Target, a bacterial sulfur relay protein of the TusE/DsrC/DsvC family: MPTISVSNTRINVDDEGYLIDFQSWNETVARALAEREGLGELTKDRMDILQFMRDYYKRFNSFPIVQAVCKNLHQSKDCTYEQFPDPLKAWKVAGLPKPTTEVFALLRHNL

Starting design, an antibody Fv: VH: QVQLQQSGPRLVRPSQTLSLTCAISGDSISSEDYRWNWIRQSPSRGLEWLGYTNSANPENNDYAVSVKSRITVNPDTSRNQFTLQLNSVTPEDTALYYCAREFPLFGFSYWGQGTLVTVSS VL: QSALTQPASVSGSPGQSITISCTGTSSDVEEDFYVSWYQQHPDKAPKVLLYYKGSRRSGVSSRFSGSKSGNTASLTISGLQAEDQADYHCSSLVNSTHSVFGGGTKLTVL

Co-folded model of the target and the binder:
Amino acid sequence: MPTISVSNTRINVDDEGYLIDFQSWNETVARALAEREGLGELTKDRMDILQFMRDYYKRFNSFPIVQAVCKNLHQSKDCTYEQFPDPLKAWKVAGLPKPTTEVFALLRHNL
Amino acid sequence: QVQLQQSGPRLVRPSQTLSLTCAISGDSISSEDYRWNWIRQSPSRGLEWLGYTNSANPENNDYAVSVKSRITVNPDTSRNQFTLQLNSVTPEDTALYYCAREFPLFGFSYWGQGTLVTVSS
Amino acid sequence: QSALTQPASVSGSPGQSITISCTGTSSDVEEDFYVSWYQQHPDKAPKVLLYYKGSRRSGVSSRFSGSKSGNTASLTISGLQAEDQADYHCSSLVNSTHSVFGGGTKLTVL
Repeated sequence: MPTISVSNTRINVDDEGYLIDFQSWNETVARALAEREGLGELTKDRMDILQFMRDYYKRFNSFPIVQAVCKNLHQSKDCTYEQFPDPLKAWKVAGLPKPTTEVFALLRHNL
Repeated sequence: QVQLQQSGPRLVRPSQTLSLTCAISGDSISSEDYRWNWIRQSPSRGLEWLGYTNSANPENNDYAVSVKSRITVNPDTSRNQFTLQLNSVTPEDTALYYCAREFPLFGFSYWGQGTLVTVSS
Repeated sequence: QSALTQPASVSGSPGQSITISCTGTSSDVEEDFYVSWYQQHPDKAPKVLLYYKGSRRSGVSSRFSGSKSGNTASLTISGLQAEDQADYHCSSLVNSTHSVFGGGTKLTVL
């Protein structure tokens, strides 16, 4: 199984880069996943989106990537596009499980 | 700007059905991310959540246990509104009724103006 | 009966800070406790002040702040002003669908 190293931490991802242990996620893990995905710095605005994605997923097994998220996080109207042009990378960096075909279609549609 | 405008009768007799309407402007009831709720308020019980509809996923409607057997919340996508129907009312259903838009975890950000409904003979 | 407990009333003088508590039950699943706070003036609909992890709605004064410890959320109003006199309600999402409200707190500004 592939793993990634983050400073002093090894993290297990699957062959497609999805975090295996959902509960192991924290800001340090997120930054390692972002580096793996070729993203730049995880600013506060980016981290706020990722944290909300996780909090929402815990309750609803989904994530609504819409303007309402941006407004309520006090970010620009198009913050999801601005912060994460590729929504699948945001999903992976948030440490969410590999999306089902239905969820993947919703990610593309909602962006 | 999102606005919720309520309408409906202010007096209902016991055993009848209470029907209220909430018209939405500045947003679409078909948004899959919002829940469209009814909440009521009385001096004895304070604010009491009653239930919601999500017109994009109507199978995910849900209602408070206290009214579950008597309540229906229905979307009307053609008129961009939703309704409350509460059957078999008693004087204990006398309350100020609000509609509200919910984004889960962010609470109820937009509320209607309120409709005071009295249930009496 | 409410699943969230609030004090029935609190009072303070202009310029003081006051805190209103909102306590849920500890018998729930170990899920994150997210509370929304609403201000309600007489004859007006409630208006959301804070939500989620203490995020403040746009246009709400920074005098309003939220915090959480365990099953208790707190609304703090600093620099109390006469117009802060209102009812305050907390709310939480109990499961994925059901919302509950606290009993409400009447704030009197002396």

The site was a mostly helical surface of the target. It offered hydrophobic side chains at F52, F60, A68 and L73, alongside the acidic D55, the basic K58 and R59, and the polar N72. In the starting design, CDR-H3 packed against target F52 and its surroundings, while the light-chain loops made polar contacts around target D55 and R59. Residues are numbered sequentially along each chain, not by an antibody scheme. Every structure here, and every gain, loss or tie, was estimated by computation rather than measured.

The first candidate carried light-chain R57I, in CDR-L2, where the arginine only grazed target H74. As far as predicted binding went, the change was detrimental. The isoleucine could not be placed reliably, and so marginal a starting contact did not explain the loss.

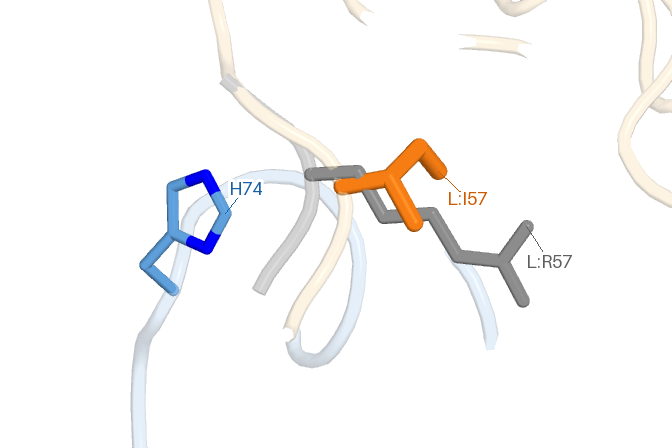
Light-chain R57I beside target H74, with the old side chain in gray, the new one in orange and the target in blue. Only one of the repeated predictions is pictured each time, with dashes for its possible hydrogen bonds; the description keeps to bonds found in a majority of the models.

Heavy-chain F103M and F106V were tried together in CDR-H3. Both phenylalanines lay against target F52, with F103 also reaching target A68 and F106 target N72. When these changes went into the binder, predicted affinity fell sharply. Neither new side chain had a dependable position. A flexible methionine and a short valine probably could not replace the broad packing surface of the rings, though the two effects were not separated.

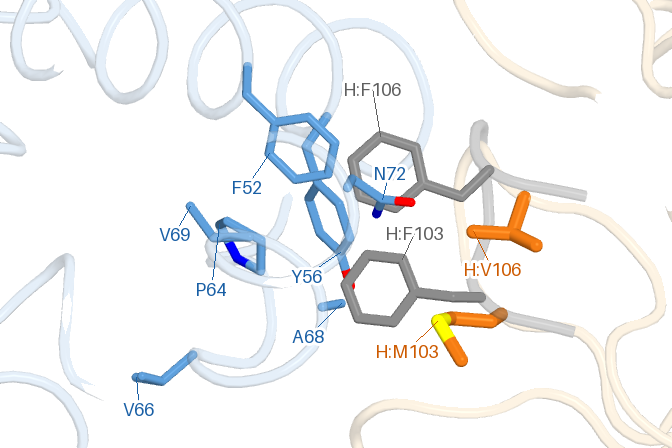
Heavy-chain F103M and F106V, with target residues including F52, A68 and N72.

The next candidate combined light-chain Y52F and K53R in CDR-L2. The tyrosine packed against target F52 and D55 and hydrogen-bonded to D55, while the lysine formed a salt bridge with the same aspartate. The model's output was severely impaired binding, with the new contacts left uncertain. Phenylalanine lacks the hydroxyl for that hydrogen bond, and arginine keeps the charge in a bulkier form, but this candidate alone could not show which mattered.

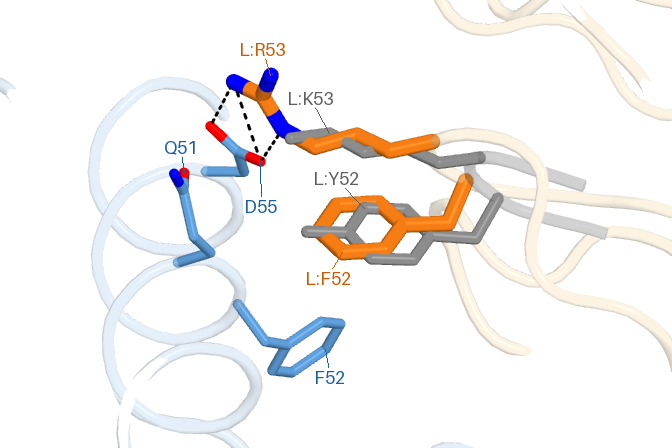
Light-chain Y52F and K53R near target Q51, F52 and D55.

Heavy-chain L105V was paired with light-chain L93F. The CDR-H3 leucine rested on target F52, D55 and R59, and the CDR-L3 leucine touched target F60 and made a backbone hydrogen bond to target R59. Much weaker binding was computed for the pair, and no trustworthy arrangement emerged. Valine may have been too short, phenylalanine too large, or both.

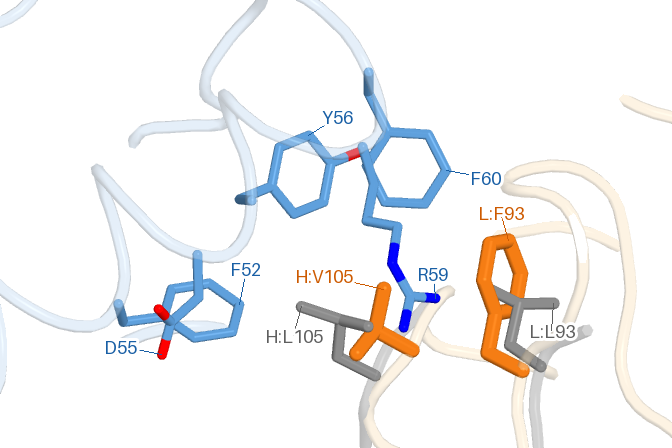
Heavy-chain L105V and light-chain L93F overlaid on the earlier design's pose, with target residues including F52, R59 and F60.

Another candidate joined heavy-chain D33I, in CDR-H1, to light-chain S96L, in CDR-L3. The aspartate only brushed target P64, and the serine sat against target F60. Following these changes, the target was expected to be bound far worse than by the best design so far. The new side chains could not be located with confidence. Both put a branched hydrophobic group where a small polar one had been, which either position may have tolerated poorly.

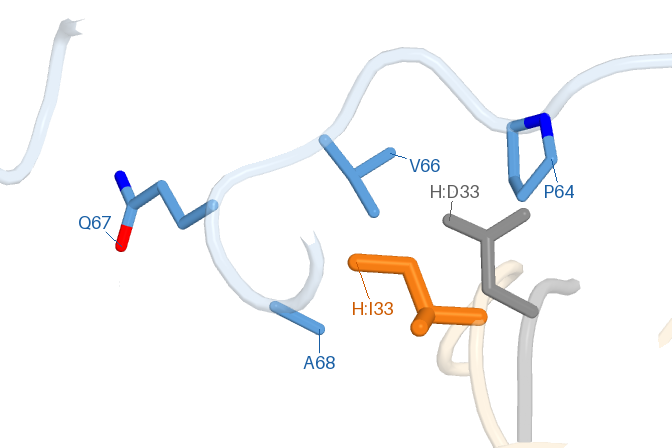
Heavy-chain D33I overlaid on the earlier design's pose, near target P64, V66, Q67 and A68.

Light-chain Y52M, on its own, replaced the tyrosine that lay against target F52 and hydrogen-bonded to target D55. For modelled binding, this was highly detrimental. Where the methionine would sit remained unclear. It has neither a ring nor a hydroxyl, so the result suggested that the tyrosine's combination of packing and hydrogen bonding suited this spot.

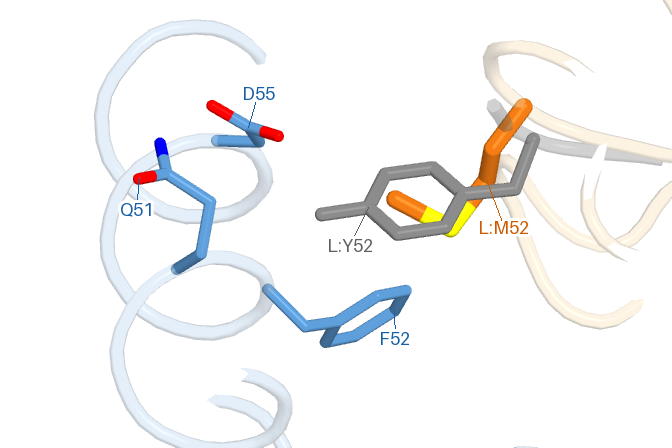
Light-chain Y52M with target Q51, F52 and D55.

Light-chain N95D altered a CDR-L3 asparagine that made only glancing contact with target R59. With this change in the binder, predicted affinity roughly held. The aspartate made a backbone hydrogen bond to target R59, but such a bond needs no particular side chain, which may be why it brought no clear advantage. The change was not carried forward.

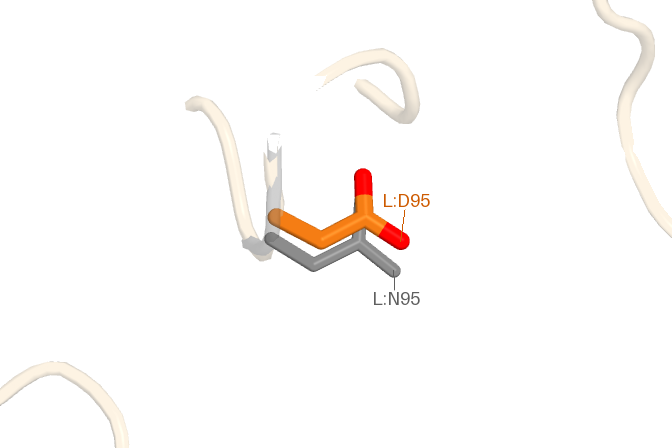
Light-chain N95D, with no target residue near enough to be drawn.

Heavy-chain F103N changed the CDR-H3 ring that packed against target F52 and A68. The model returned greatly impaired binding and no reliable placement for the asparagine. As a single change, it showed that this position mattered in its own right, probably because a small polar amide covers a hydrophobic patch poorly.

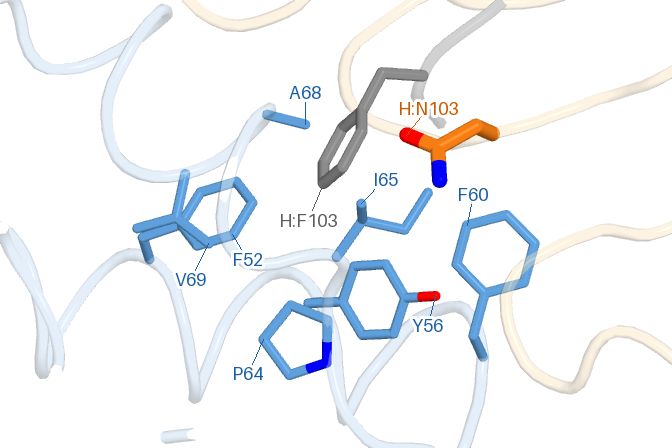
Heavy-chain F103N among target residues including F52, P64, A68 and V69.

Heavy-chain D33L was then combined with light-chain Y52M. The aspartate lay at the fringe of target P64, and the tyrosine engaged target F52 and D55. Computed binding was far weaker, and the geometry was unresolved. Light-chain Y52M had already caused a large loss alone, so little could be concluded about the leucine.

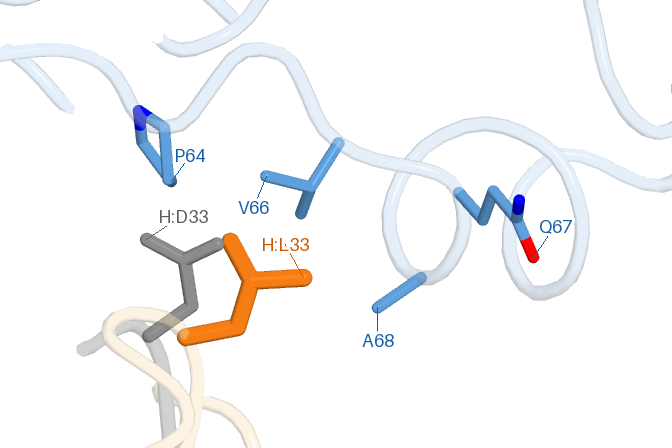
Heavy-chain D33L overlaid on the earlier design's pose, near target P64, V66, Q67 and A68.

Heavy-chain R35V replaced a CDR-H1 arginine that scarcely reached target F60. After this change, the target was predicted to be bound worse than by the best design so far. The valine's position was uncertain, and the arginine's slight contact with the target offered no explanation.

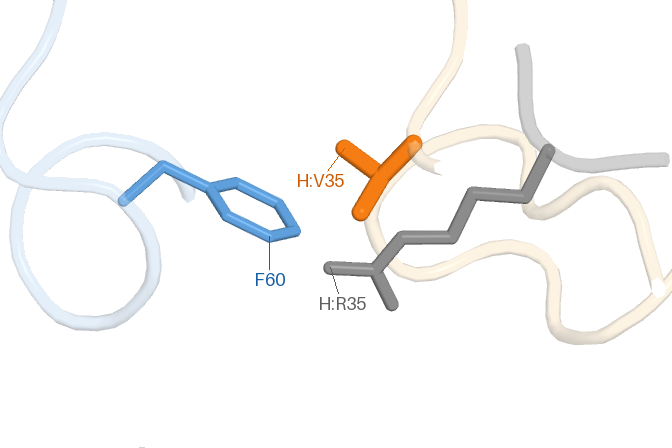
Heavy-chain R35V beside target F60.

The next candidate carried heavy-chain F103E and light-chain K53G, at the ring lying on target F52 and A68 and the lysine paired with target D55. In terms of predicted binding, the combination was strongly detrimental. No dependable contacts could be assigned to either new residue. Placing a carboxylate on a hydrophobic patch and deleting a salt bridge were both plausible costs. The starting design remained the best design so far.

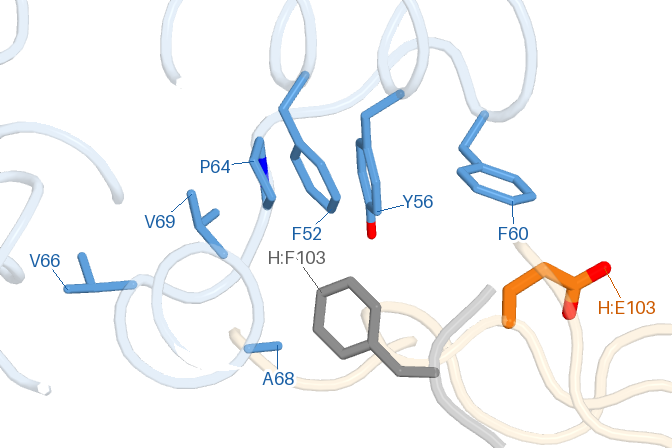
Heavy-chain F103E with target residues including F52, A68 and V69.

Light-chain K53R was tried alone, replacing the lysine that formed the salt bridge with target D55. When it went into the binder, predicted affinity rose, and this candidate became the best design so far. The arginine kept the salt bridge and also packed against target Q51. Elsewhere, heavy-chain F103 gained contact with target V66, and light-chain Y52 gained a hydrogen bond to the backbone of target F52. The longer side chain and its flat guanidinium group probably added surface while preserving the charge pair. In hindsight, this pointed to light-chain Y52F and its missing hydroxyl as the likelier problem in the earlier pairing.

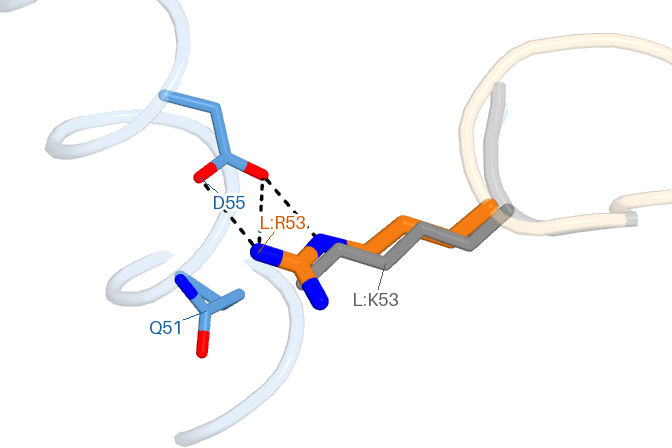
Light-chain K53R with target Q51 and D55.

On that new background, light-chain R53E reversed the charge of the arginine that touched target Q51 and paired with target D55. The model indicated impaired binding, so the arginine stayed. The glutamate put a negative charge close to target D55, and repulsion in place of a salt bridge probably contributed. Heavy-chain F106 picked up target L73, but packing was lost between heavy-chain Y34 and target A68, heavy-chain F103 and target V66, and light-chain Y51 and target N72.

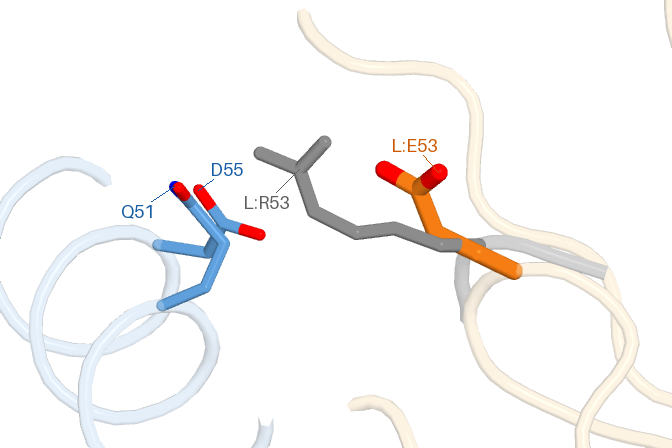
Light-chain R53E with target Q51 and D55.

Light-chain S55F and R57A came together in CDR-L2, where the serine only skimmed target N72 and the arginine target H74. Much tighter binding was computed, and both changes joined light-chain K53R in the best design so far. The phenylalanine packed against target L73, while the alanine remained at the margin of target H74. Covering the leucine with an aromatic ring was a plausible source of the gain, but neither change was tested alone, so the credit belonged to the pair.

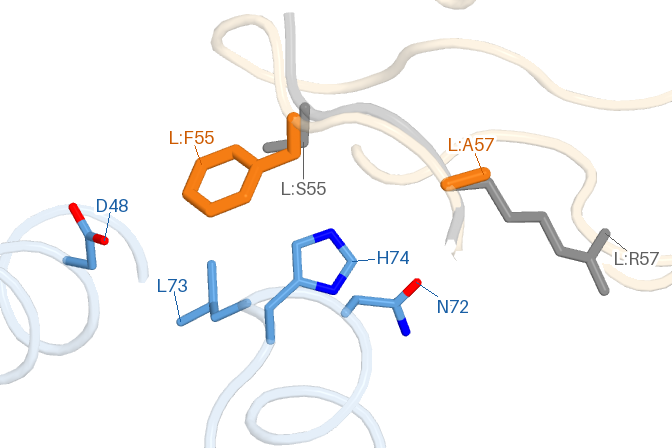
Light-chain S55F and R57A with target D48, N72, L73 and H74.

Light-chain R53N put a short, neutral amide in place of the arginine that engaged target Q51 and D55. Following this change, the target was expected to be bound far worse than by the best design so far, and the arginine was retained. The asparagine made no lasting contact with the target, and light-chain Y52 lost its hydrogen bond to the backbone of target F52. Taken with the other variants here, this suggested a need for both positive charge and reach.

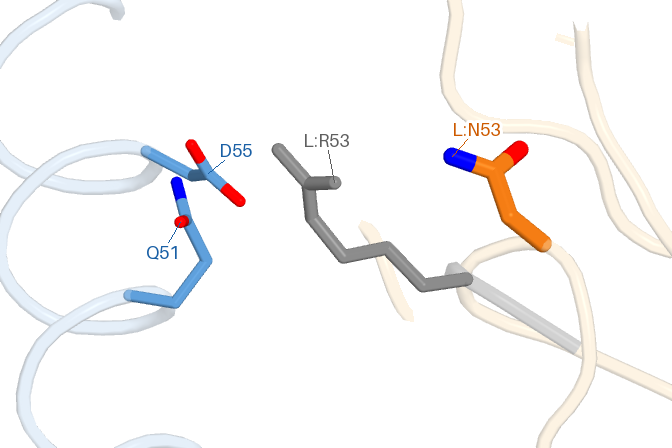
Light-chain R53N with target Q51 and D55.

The best design overall carried light-chain K53R, S55F and R57A with an unchanged heavy chain, and it was predicted to bind far better than the starting design, through a confidently modelled interface.

Final design: VH: QVQLQQSGPRLVRPSQTLSLTCAISGDSISSEDYRWNWIRQSPSRGLEWLGYTNSANPENNDYAVSVKSRITVNPDTSRNQFTLQLNSVTPEDTALYYCAREFPLFGFSYWGQGTLVTVSS VL: QSALTQPASVSGSPGQSITISCTGTSSDVEEDFYVSWYQQHPDKAPKVLLYYRGFRASGVSSRFSGSKSGNTASLTISGLQAEDQADYHCSSLVNSTHSVFGGGTKLTVL

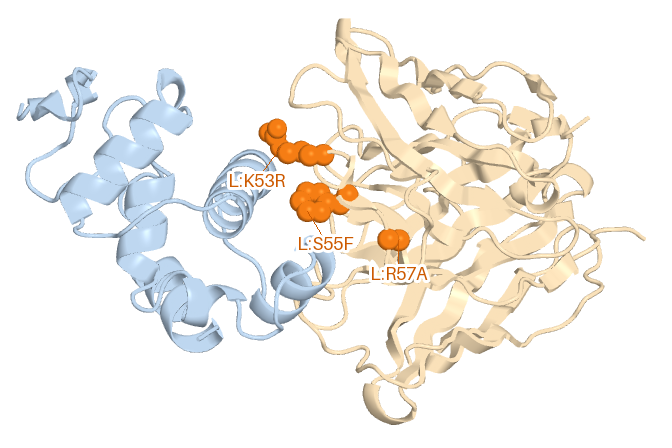
The whole final complex, with the target in pale blue, the binder in pale orange and the side chains that differ from the start as orange spheres.

The predictions favored a binder that covered target F52 and its neighbors with large hydrophobic side chains from CDR-H3. The evidence was clearest for heavy-chain F103, since heavy-chain L105 and F106 were changed only in pairs. Around target D55, they favored tyrosine at light-chain 52, apparently for both its ring and its hydroxyl, and a long, positive side chain at light-chain 53, with arginine ahead of lysine. Near target L73 and H74, they favored phenylalanine at light-chain 55 together with alanine at light-chain 57.

They argued against smaller or polar residues in the CDR-H3 packing surface, against replacing light-chain Y52, and against acidic or short neutral residues at light-chain 53. Adding hydrophobic groups at the rim was no general route to better predicted binding: light-chain R57I and heavy-chain R35V each lost ground, although the original residues hardly touched the target.